Researcher: The target is acylphosphatase, with this sequence: MSLLDKLVRIAVSIIIIDLQYTRLTALEHSLAGWVMNTSHKTVVGQLQGKKASVRLMKKWLKETGSPKSRIDRCKFSNEKTISSLEFSTFTIRK

The starting antibody Fv, numbered sequentially along each chain, is: VH: EVQLLESGGDLIQPGGSLRLSCAASGVTFESGLMSWVRQAPGKGLEWVSIINSGGQTSYADSVKGRFTISRDNSKNTLYLQMHSLRAEDTAVYYCARYRPSMGMTVWGKGTTVTVSS VL: DIVMTQSPSFLSASVGDRVTITCRASQGIGTVLAWYQQKPGKAPKLLIQAASKLQSGVPSRFSGSGSGTEFTLTISSLQPEDFATYYCQQLRNLRGTFGQGTKVEIK

Here is the predicted structure of the unmutated complex.
């Protein structure tokens, strides 16, 4: 079994990030899921895809982010292996 | 450190077919978007096609149905298969690494396709 | 597709001049725009990402601004190596369309 074939799901919470750049980067890595602004000026969302793709997205969120985001408070939780994607694409909710 | 090198450009008659290759070295090819961009003689840049790490593709309307972008991650190589070539496809073809948060950060040197009777 | 329109298409200037190039998008693209420099016979080079962030190694005389539909690239004091063609590119929808280019030449 290849690690590249395993699908994972992970939740994210980010202080201030550009949703459009986040969506574009998720699509670059073939991830499904969603992000949205909260009423507390943070971003929450969910990423689903191959484990390698999720790892690349996590690195981007922590290290590069969108050009004007504060990425020093980026939290990931609820990572688990899933058998199939729950979303067909990556969207901005609201 | 990432380098891209295109090949396969040639002189070909209208209606012909041609396959361009782009060899990547350095940072992982499979981790991002790759794109073809062309430039007709004396003209501006025209986006042609993209492919993401999962193999999803998109094409400019001017080439849709005639061109196919693909990638072979084991060979670290991007391809553009061109069919039904027309005079207006005459251009230098660049491959580029496309980073949506940044732009096209790495470009090859280009390969020239000339479509002429 | 999102149409990108640059103005002017051609600009004649002297060393030391302040140069401003404008790019207009047919619909809002936020700040998801890049600027490129291309010299004859060479591949384009990324100058500015996200409308205003200079790439590493790009001189501080270059600056970018704008959001939504209107964007500018400014060279505060034109140098001999800046005579080139400049392109904007929208990146919002991954289809990555370019403006038609602005050629900056010696007066």
């Amino acid at each position: 079994m290849s690690l590249l074939d395993k699908l994972v799901r992970i939740a994210v919470s980010i202080i201030i990030i550009d949703l459009q750049y986040t969506r574009l980067t998720a699509l670059e890595h073939s991830l499904a899921g969603w992000v949205m602004n909260t009423s507390h000026k943070t971003v929450v969302g969910q990423l689903q895809g191959k484990k390698a793709s999720v790892r690349l997205m996590k690195k981007w969120l922590k290290e590069t982010g969108s050009p004007k985001s504060r990425i020093d408070r980026c939290k990931f939780s609820n990572e688990k292996t899933i058998s199939s994607l729950e979303f067909s694409t990556f969207t901005i909710r609201k | 450190e990432v380098q891209l090198l295109e090949s396969g450009g040639d002189l070909i008659q209208p209606g012909g077919s041609l396959r361009l290759s782009c060899a990547a070295s350095g940072v992982t090819f499979e981790s991002g978007l790759m794109s073809w961009v062309r430039q007709a003689p004396g003209k501006g840049l025209e986006w042609v096609s993209i492919i993401n790490s999962g193999g999803q593709t998109s094409y400019a309307d001017s080439v849709k149905g005639r061109f196919t972008i693909s990638r072979d991650n084991s060979k670290n190589t991007l391809y553009l298969q061109m069919h039904s070539l027309r005079a207006e496809d005459t251009a230098v073809y660049y491959c580029a690494r496309y980073r949506p948060s940044m732009g096209m950060t790495v470009w090859g040197k280009g390969t020239t396709v000339t479509v002429s009777s | 597709d999102i149409v990108m329109t640059q103005s002017p298409s051609f600009l004649s200037a002297s060393v030391g001049d302040r140069v401003t190039i404008t790019c207009r998008a047919s619909q809002g693209i936020g700040t998801v725009l890049a600027w490129y420099q291309q010299k004859p016979g060479k591949a384009p080079k990324l100058l500015i990402q996200a409308a205003s962030k200079l790439q590493s190694g790009v001189p501080s005389r270059f600056s970018g601004s704008g959001s939504g539909t209107e964007f500018t690239l400014t060279i505060s004091s034109l140098q001999p190596e800046d005579f080139a063609t400049y392109y904007c590119q929208q990146l919002r929808n991954l289809r990555g369309t370019f403006g038609q280019g602005t050629k900056v030449e010696i007066k």

Modeller: All the structures and binding effects we discuss are computed predictions, not experimental measurements.

Researcher: What does light-chain G96S do?

Modeller: Predicted binding is weaker. This CDR-L3 glycine has no consistent target contact, and the serine cannot be placed reliably, so contacts don't explain the loss. The starting design remains the reference, the best so far, on which each variant is built.

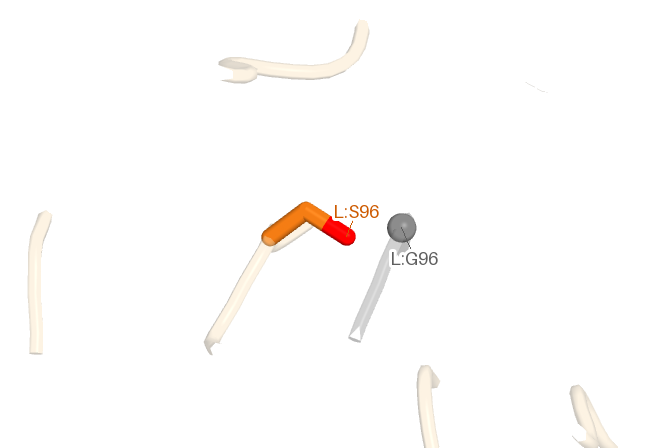
Light-chain G96S has no target residue close enough to draw; close-ups show old side chains in gray, new ones in orange and target residues in blue. Dashes in these pictures mark polar contacts in a single prediction; the text counts only contacts that most of the models share.

Researcher: How about heavy-chain Y98D with light-chain L94I?

Modeller: The pair comes out behind in the prediction. Heavy-chain Y98 only grazes target E28, while light-chain L94 rests against target L24 and L27. The new arrangement is uncertain. Aspartate might repel the glutamate, or isoleucine might fit the leucines less well, but their effects cannot be separated.

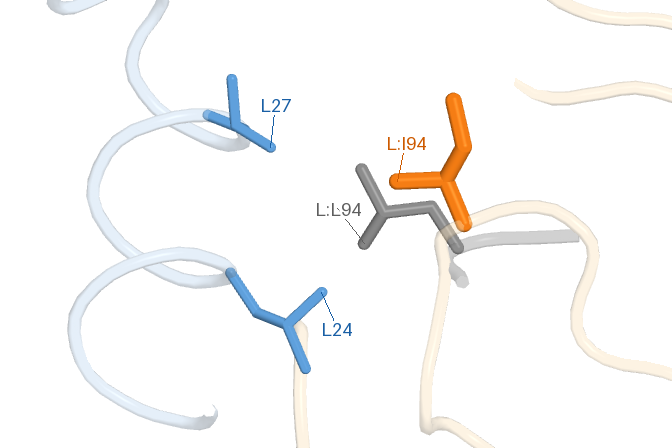
Light-chain L94I, overlaid on the reference pose, with target L24 and L27.

Researcher: And heavy-chain M102Y?

Modeller: Computed binding goes down. The CDR-H3 methionine makes no lasting contact with the target, and the tyrosine's placement is unclear, leaving the cause open.

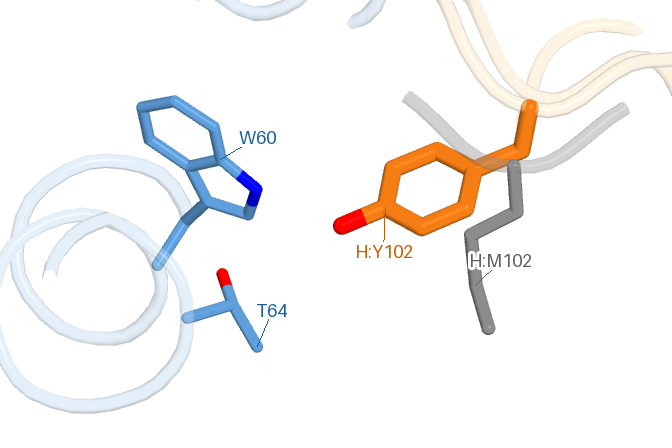
Heavy-chain M102Y with target W60 and T64.

Researcher: What happens with heavy-chain N52S?

Modeller: It is predicted to be harmful. This CDR-H2 asparagine hydrogen-bonds to target S30 and the backbone of target L27, and lies against target E28. Serine's contacts are unresolved, but its single, shorter-reaching hydroxyl probably cannot bridge the same partners as the amide.

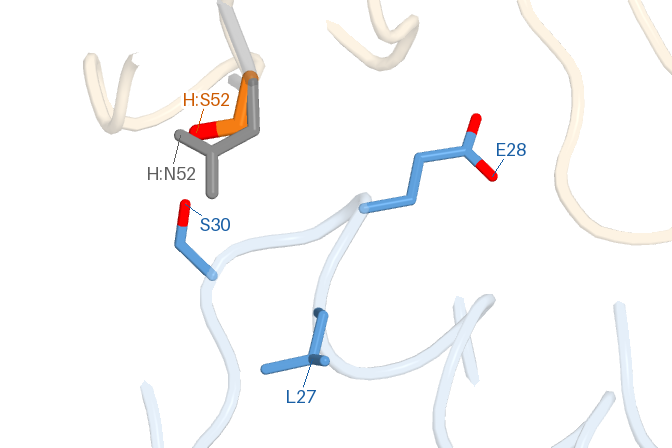
Heavy-chain N52S, overlaid on the reference pose, with target L27, E28 and S30.

Researcher: How does heavy-chain L33D fare?

Modeller: It gives a predicted loss. The leucine, in CDR-H1, sits against target E28. No dependable structure emerges for the variant, though aspartate would plausibly give up nonpolar packing and bring two negative charges together.

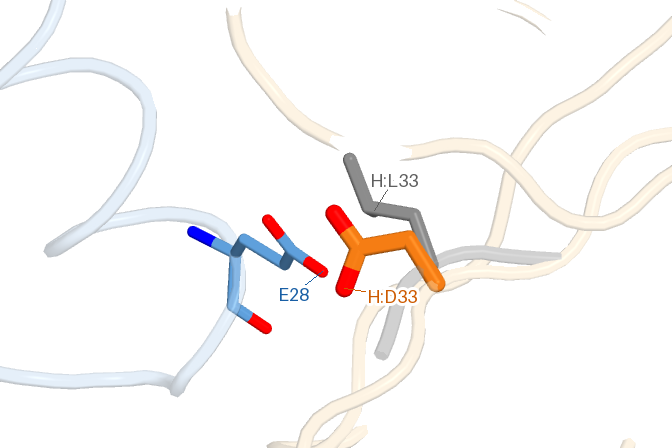
Heavy-chain L33D, overlaid on the reference pose, with target E28.

Researcher: What about heavy-chain T57S?

Modeller: That variant falls behind in the prediction. The change removes just a methyl group from a CDR-H2 residue with no stable target contact. With the new geometry uncertain, the interface offers no explanation.

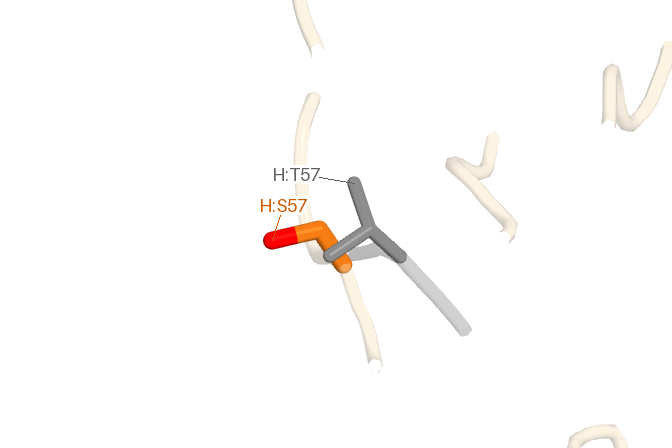
Heavy-chain T57S, with no target residue near enough to show.

Researcher: And light-chain L33M?

Modeller: Predicted binding weakens. This CDR-L1 leucine only brushes target Y21, and the methionine has no trustworthy placement. So faint a contact says little about the cause.

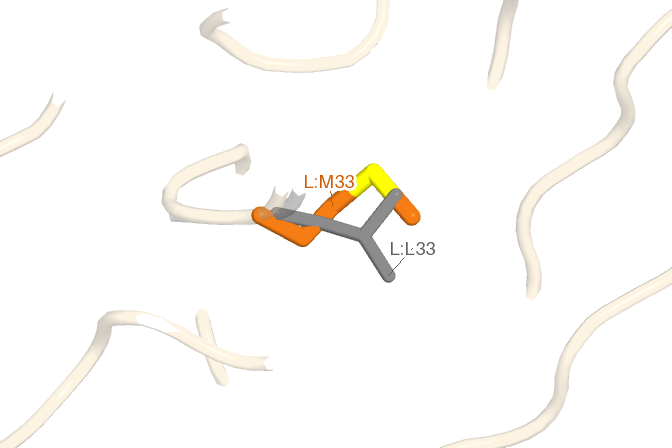
Light-chain L33M, overlaid on the reference pose, with no target residue in drawing range.

Researcher: What is the effect of heavy-chain R99Y?

Modeller: The change is predicted to be harmful. The CDR-H3 arginine forms a salt bridge with target E28. Where the tyrosine settles is unclear, but a neutral ring cannot supply that charge pairing, which likely accounts for the loss.

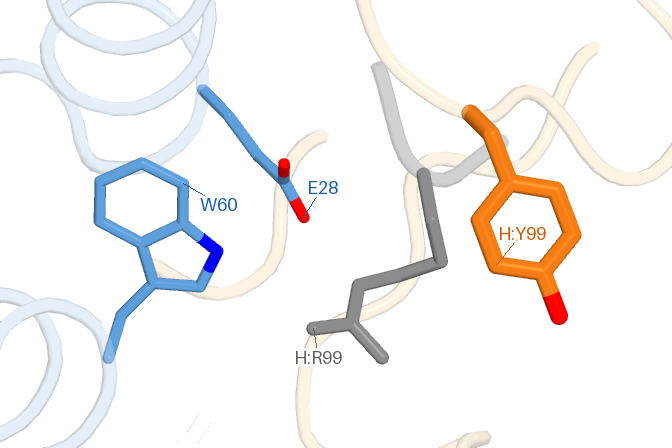
Heavy-chain R99Y with target E28 and W60.

Researcher: Where does light-chain T31V come out?

Modeller: Behind the reference in the prediction. This CDR-L1 threonine hydrogen-bonds to target Y21 through its own backbone. Valine could in principle keep that bond, so without a reliable model of the variant, the loss goes unexplained.

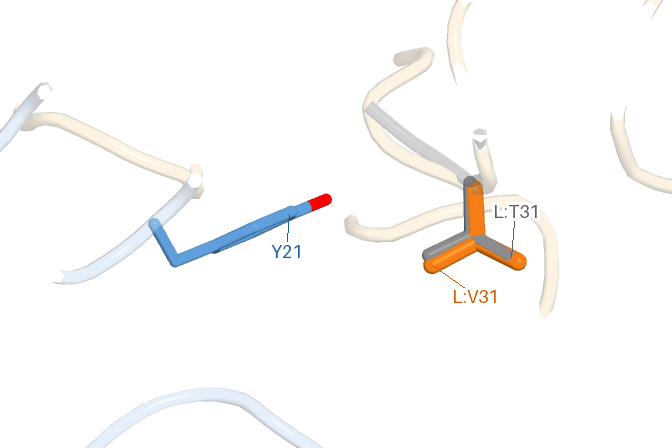
Light-chain T31V, overlaid on the reference pose, with target Y21.

Researcher: Suppose heavy-chain G32N is combined with light-chain L33P?

Modeller: Computed binding drops. The glycine makes marginal contact with target E28, as the leucine does with target Y21, and their replacements' contacts are unknown. Losing glycine's flexibility or adding proline's rigidity could distort the first CDR of either chain.

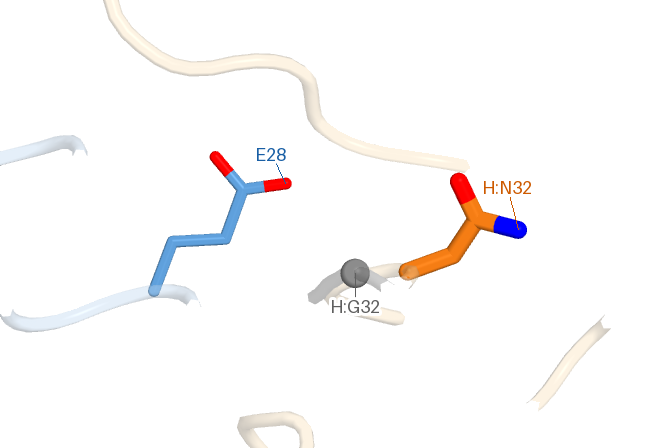
Heavy-chain G32N, overlaid on the reference pose, with target E28.

Researcher: What about heavy-chain L33H and N52H together?

Modeller: They bring a predicted loss. Both original residues lie against target E28, and the asparagine also bonds to target L27 and S30. The histidines cannot be located with confidence. Two rings may fit this spot poorly, though neither can be blamed individually.

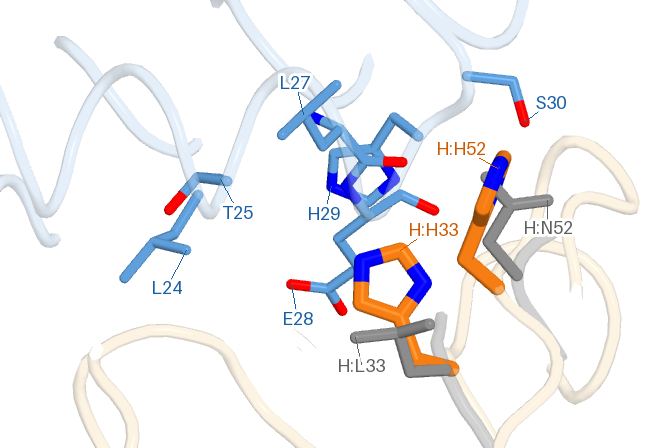
Heavy-chain L33H and N52H, overlaid on the reference pose, with target L24, T25, L27, E28, H29 and S30.

Researcher: How does light-chain L94Y compare?

Modeller: Predicted binding is weaker. The CDR-L3 leucine meets a nonpolar helical patch formed by target L24 and L27. Tyrosine's fit is uncertain, but the patch may prefer leucine's shape, which would also agree with the earlier variant carrying isoleucine here.

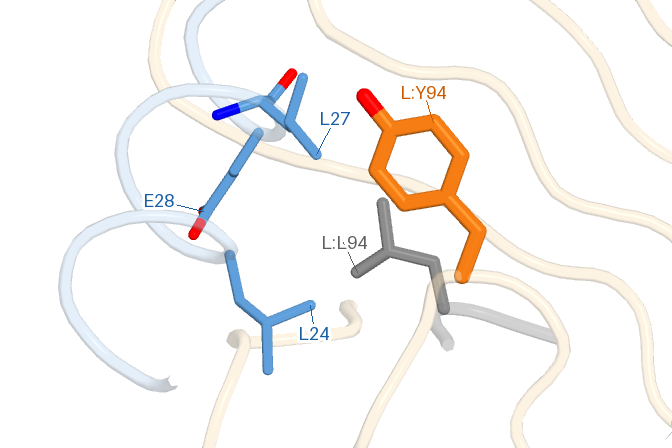
Light-chain L94Y, overlaid on the reference pose, with target L24, L27 and E28.

Researcher: And heavy-chain G32R with light-chain L33Y?

Modeller: This combination comes out behind in the prediction. The glycine and leucine only skim target E28 and Y21, respectively, and nothing reliably shows arginine pairing with the glutamate. Both variants changing these two positions may disturb loop shape, but neither isolates the cause.

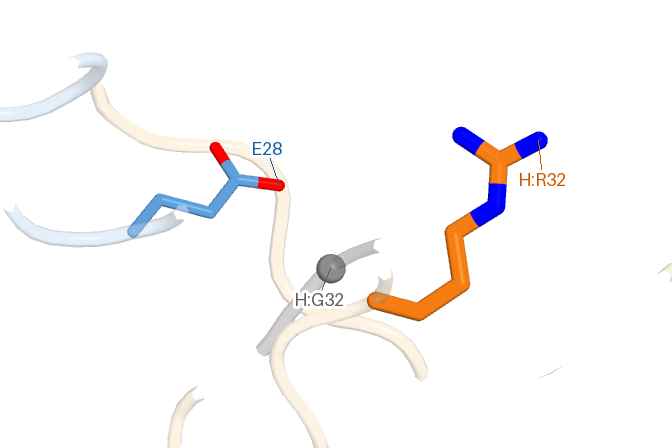
Heavy-chain G32R, overlaid on the reference pose, with target E28.

Researcher: What do heavy-chain S53N and G54T do?

Modeller: Together they lower computed binding. The serine hydrogen-bonds to the backbone of target E28 through both its backbone and side chain, while the glycine's backbone bonds to target S30. The new contacts are undetermined, but either larger residue might push this close-fitting stretch of CDR-H2 out of line.

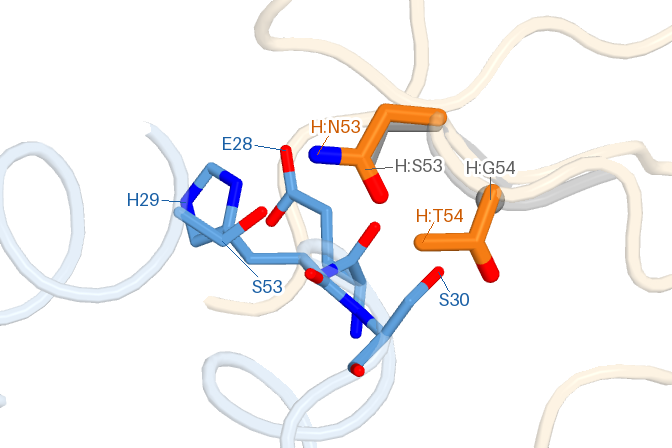
Heavy-chain S53N and G54T, overlaid on the reference pose, with the target's E28, H29, S30 and S53.

Researcher: How about light-chain L91I?

Modeller: It is predicted to be harmful. This CDR-L3 leucine has only a glancing contact with target L24. Isoleucine branches closer to the backbone, but its placement is too uncertain to show whether that matters.

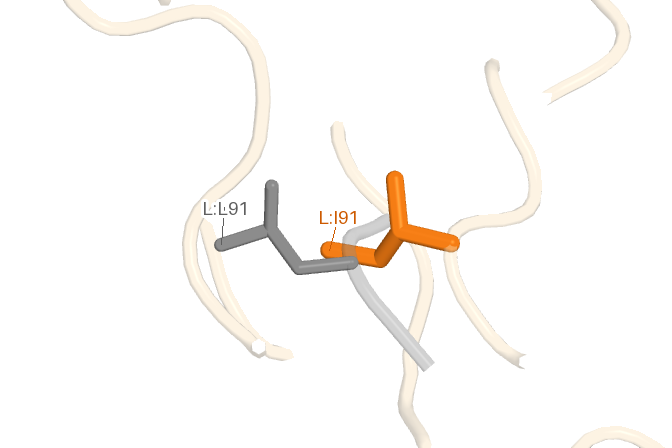
Light-chain L91I, with no target residue close enough to draw.

Researcher: And heavy-chain N52K?

Modeller: Computed binding goes down. Asparagine's hydrogen bonds to target L27 and S30 are again at stake, and there is no dependable sign of lysine pairing with target E28. Alongside the serine and histidine variants, this suggests that the site suits a compact amide.

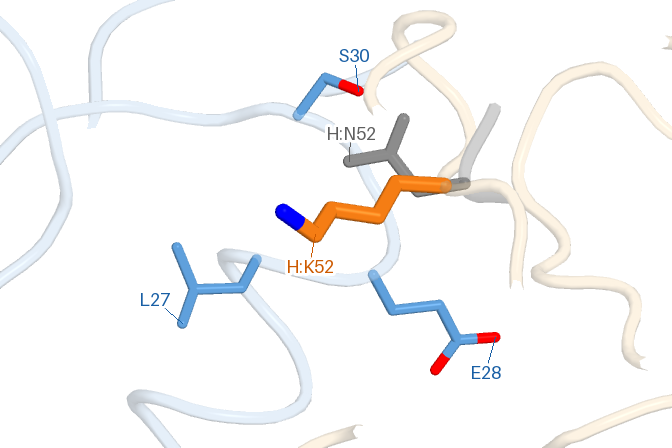
Heavy-chain N52K, overlaid on the reference pose, with target L27, E28 and S30.

Researcher: What about heavy-chain Q56L with heavy-chain M102Y?

Modeller: Predicted binding is much stronger, and this variant becomes the reference. In CDR-H2, the glutamine grazes target S30, whereas the leucine grazes target L27. In CDR-H3, the tyrosine just reaches target T64, where methionine has no regular partner. Elsewhere, light-chain N93 gains a hydrogen bond to target R23, heavy-chain S31 loses its backbone bond to target H29, and heavy-chain S101 stops packing against target Y21.

Leucine may suit its nonpolar neighbour, but such light contacts hardly explain so large a gain, and the interface may have resettled more broadly. Heavy-chain M102Y alone is a predicted loss and Q56L never appears alone, so the benefit could come from the leucine or from the combination.

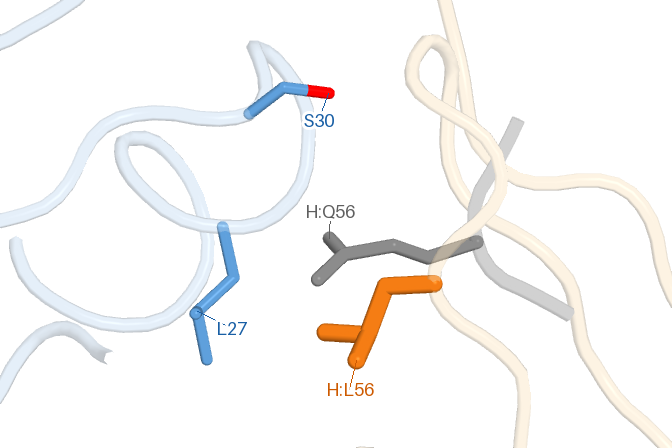
Heavy-chain Q56L with target L27 and S30.

Researcher: With those two carried forward, what does heavy-chain G103Y do?

Modeller: It comes out ahead in the prediction and is kept. The CDR-H3 glycine has no persistent target contact, whereas tyrosine packs against target Y21 and T64. Its broad ring probably helps by covering helical surface that glycine cannot reach.

Nearby, heavy-chain P100 gains packing and a backbone hydrogen bond with target Y21, while light-chain T31 loses its backbone bond to that residue. Heavy-chain S101 gains a backbone bond to target E28 and loses a side-chain bond to target W60.

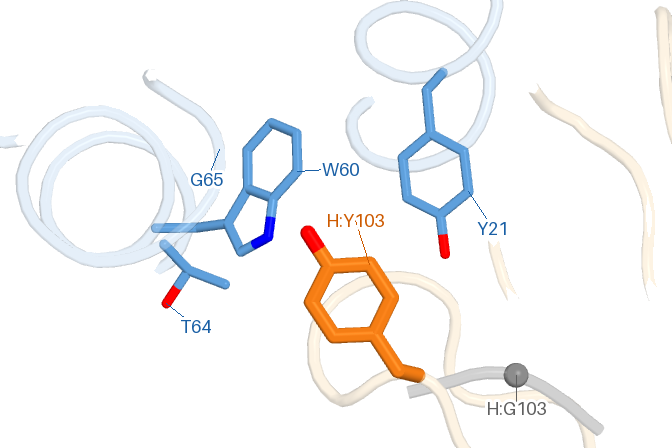
Heavy-chain G103Y, with the earlier binder overlaid on the new pose, beside target Y21, W60, T64 and G65.

Researcher: Which design leads overall?

Modeller: The one carrying heavy-chain Q56L, M102Y and G103Y. Its predicted binding is far stronger than the starting design's, with moderate confidence in the modelled interface. Its sequence is: VH: EVQLLESGGDLIQPGGSLRLSCAASGVTFESGLMSWVRQAPGKGLEWVSIINSGGLTSYADSVKGRFTISRDNSKNTLYLQMHSLRAEDTAVYYCARYRPSYYMTVWGKGTTVTVSS VL: DIVMTQSPSFLSASVGDRVTITCRASQGIGTVLAWYQQKPGKAPKLLIQAASKLQSGVPSRFSGSGSGTEFTLTISSLQPEDFATYYCQQLRNLRGTFGQGTKVEIK

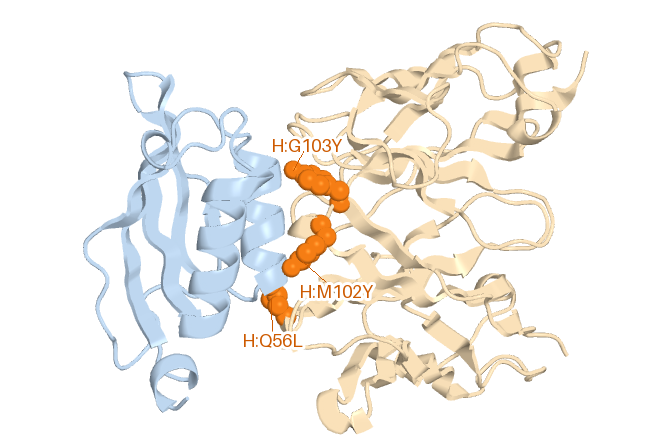
The whole final complex, with the target in pale blue, the binder in pale orange and side chains that differ from the start as orange spheres.

Researcher: What does this target want from a binder?

Modeller: The predictions favor surrounding target E28 with a positive charge from heavy-chain R99, nonpolar packing from heavy-chain L33 and P100, and hydrogen bonds from heavy-chain S101. Beside that, they favor compact residues at heavy-chain N52, S53 and G54, bonding to the backbone of target L27 and to target S30.

Target Y21, L24 and L27 are best matched by hydrophobic side chains: light-chain V32, A50, L91 and L94, plus an aromatic ring at heavy-chain 103 spanning target Y21 and T64. That ring's predicted benefit is seen with heavy-chain L56 and Y102 present, a pair best kept together. Polar light-chain T31 and N93 add hydrogen bonds to target D18 and R23, respectively.

The predictions argue against putting acidic residues near target E28, removing its salt bridge, replacing heavy-chain N52 or reshaping the light-chain leucines, though the uncertain structures of those variants leave the reasons tentative.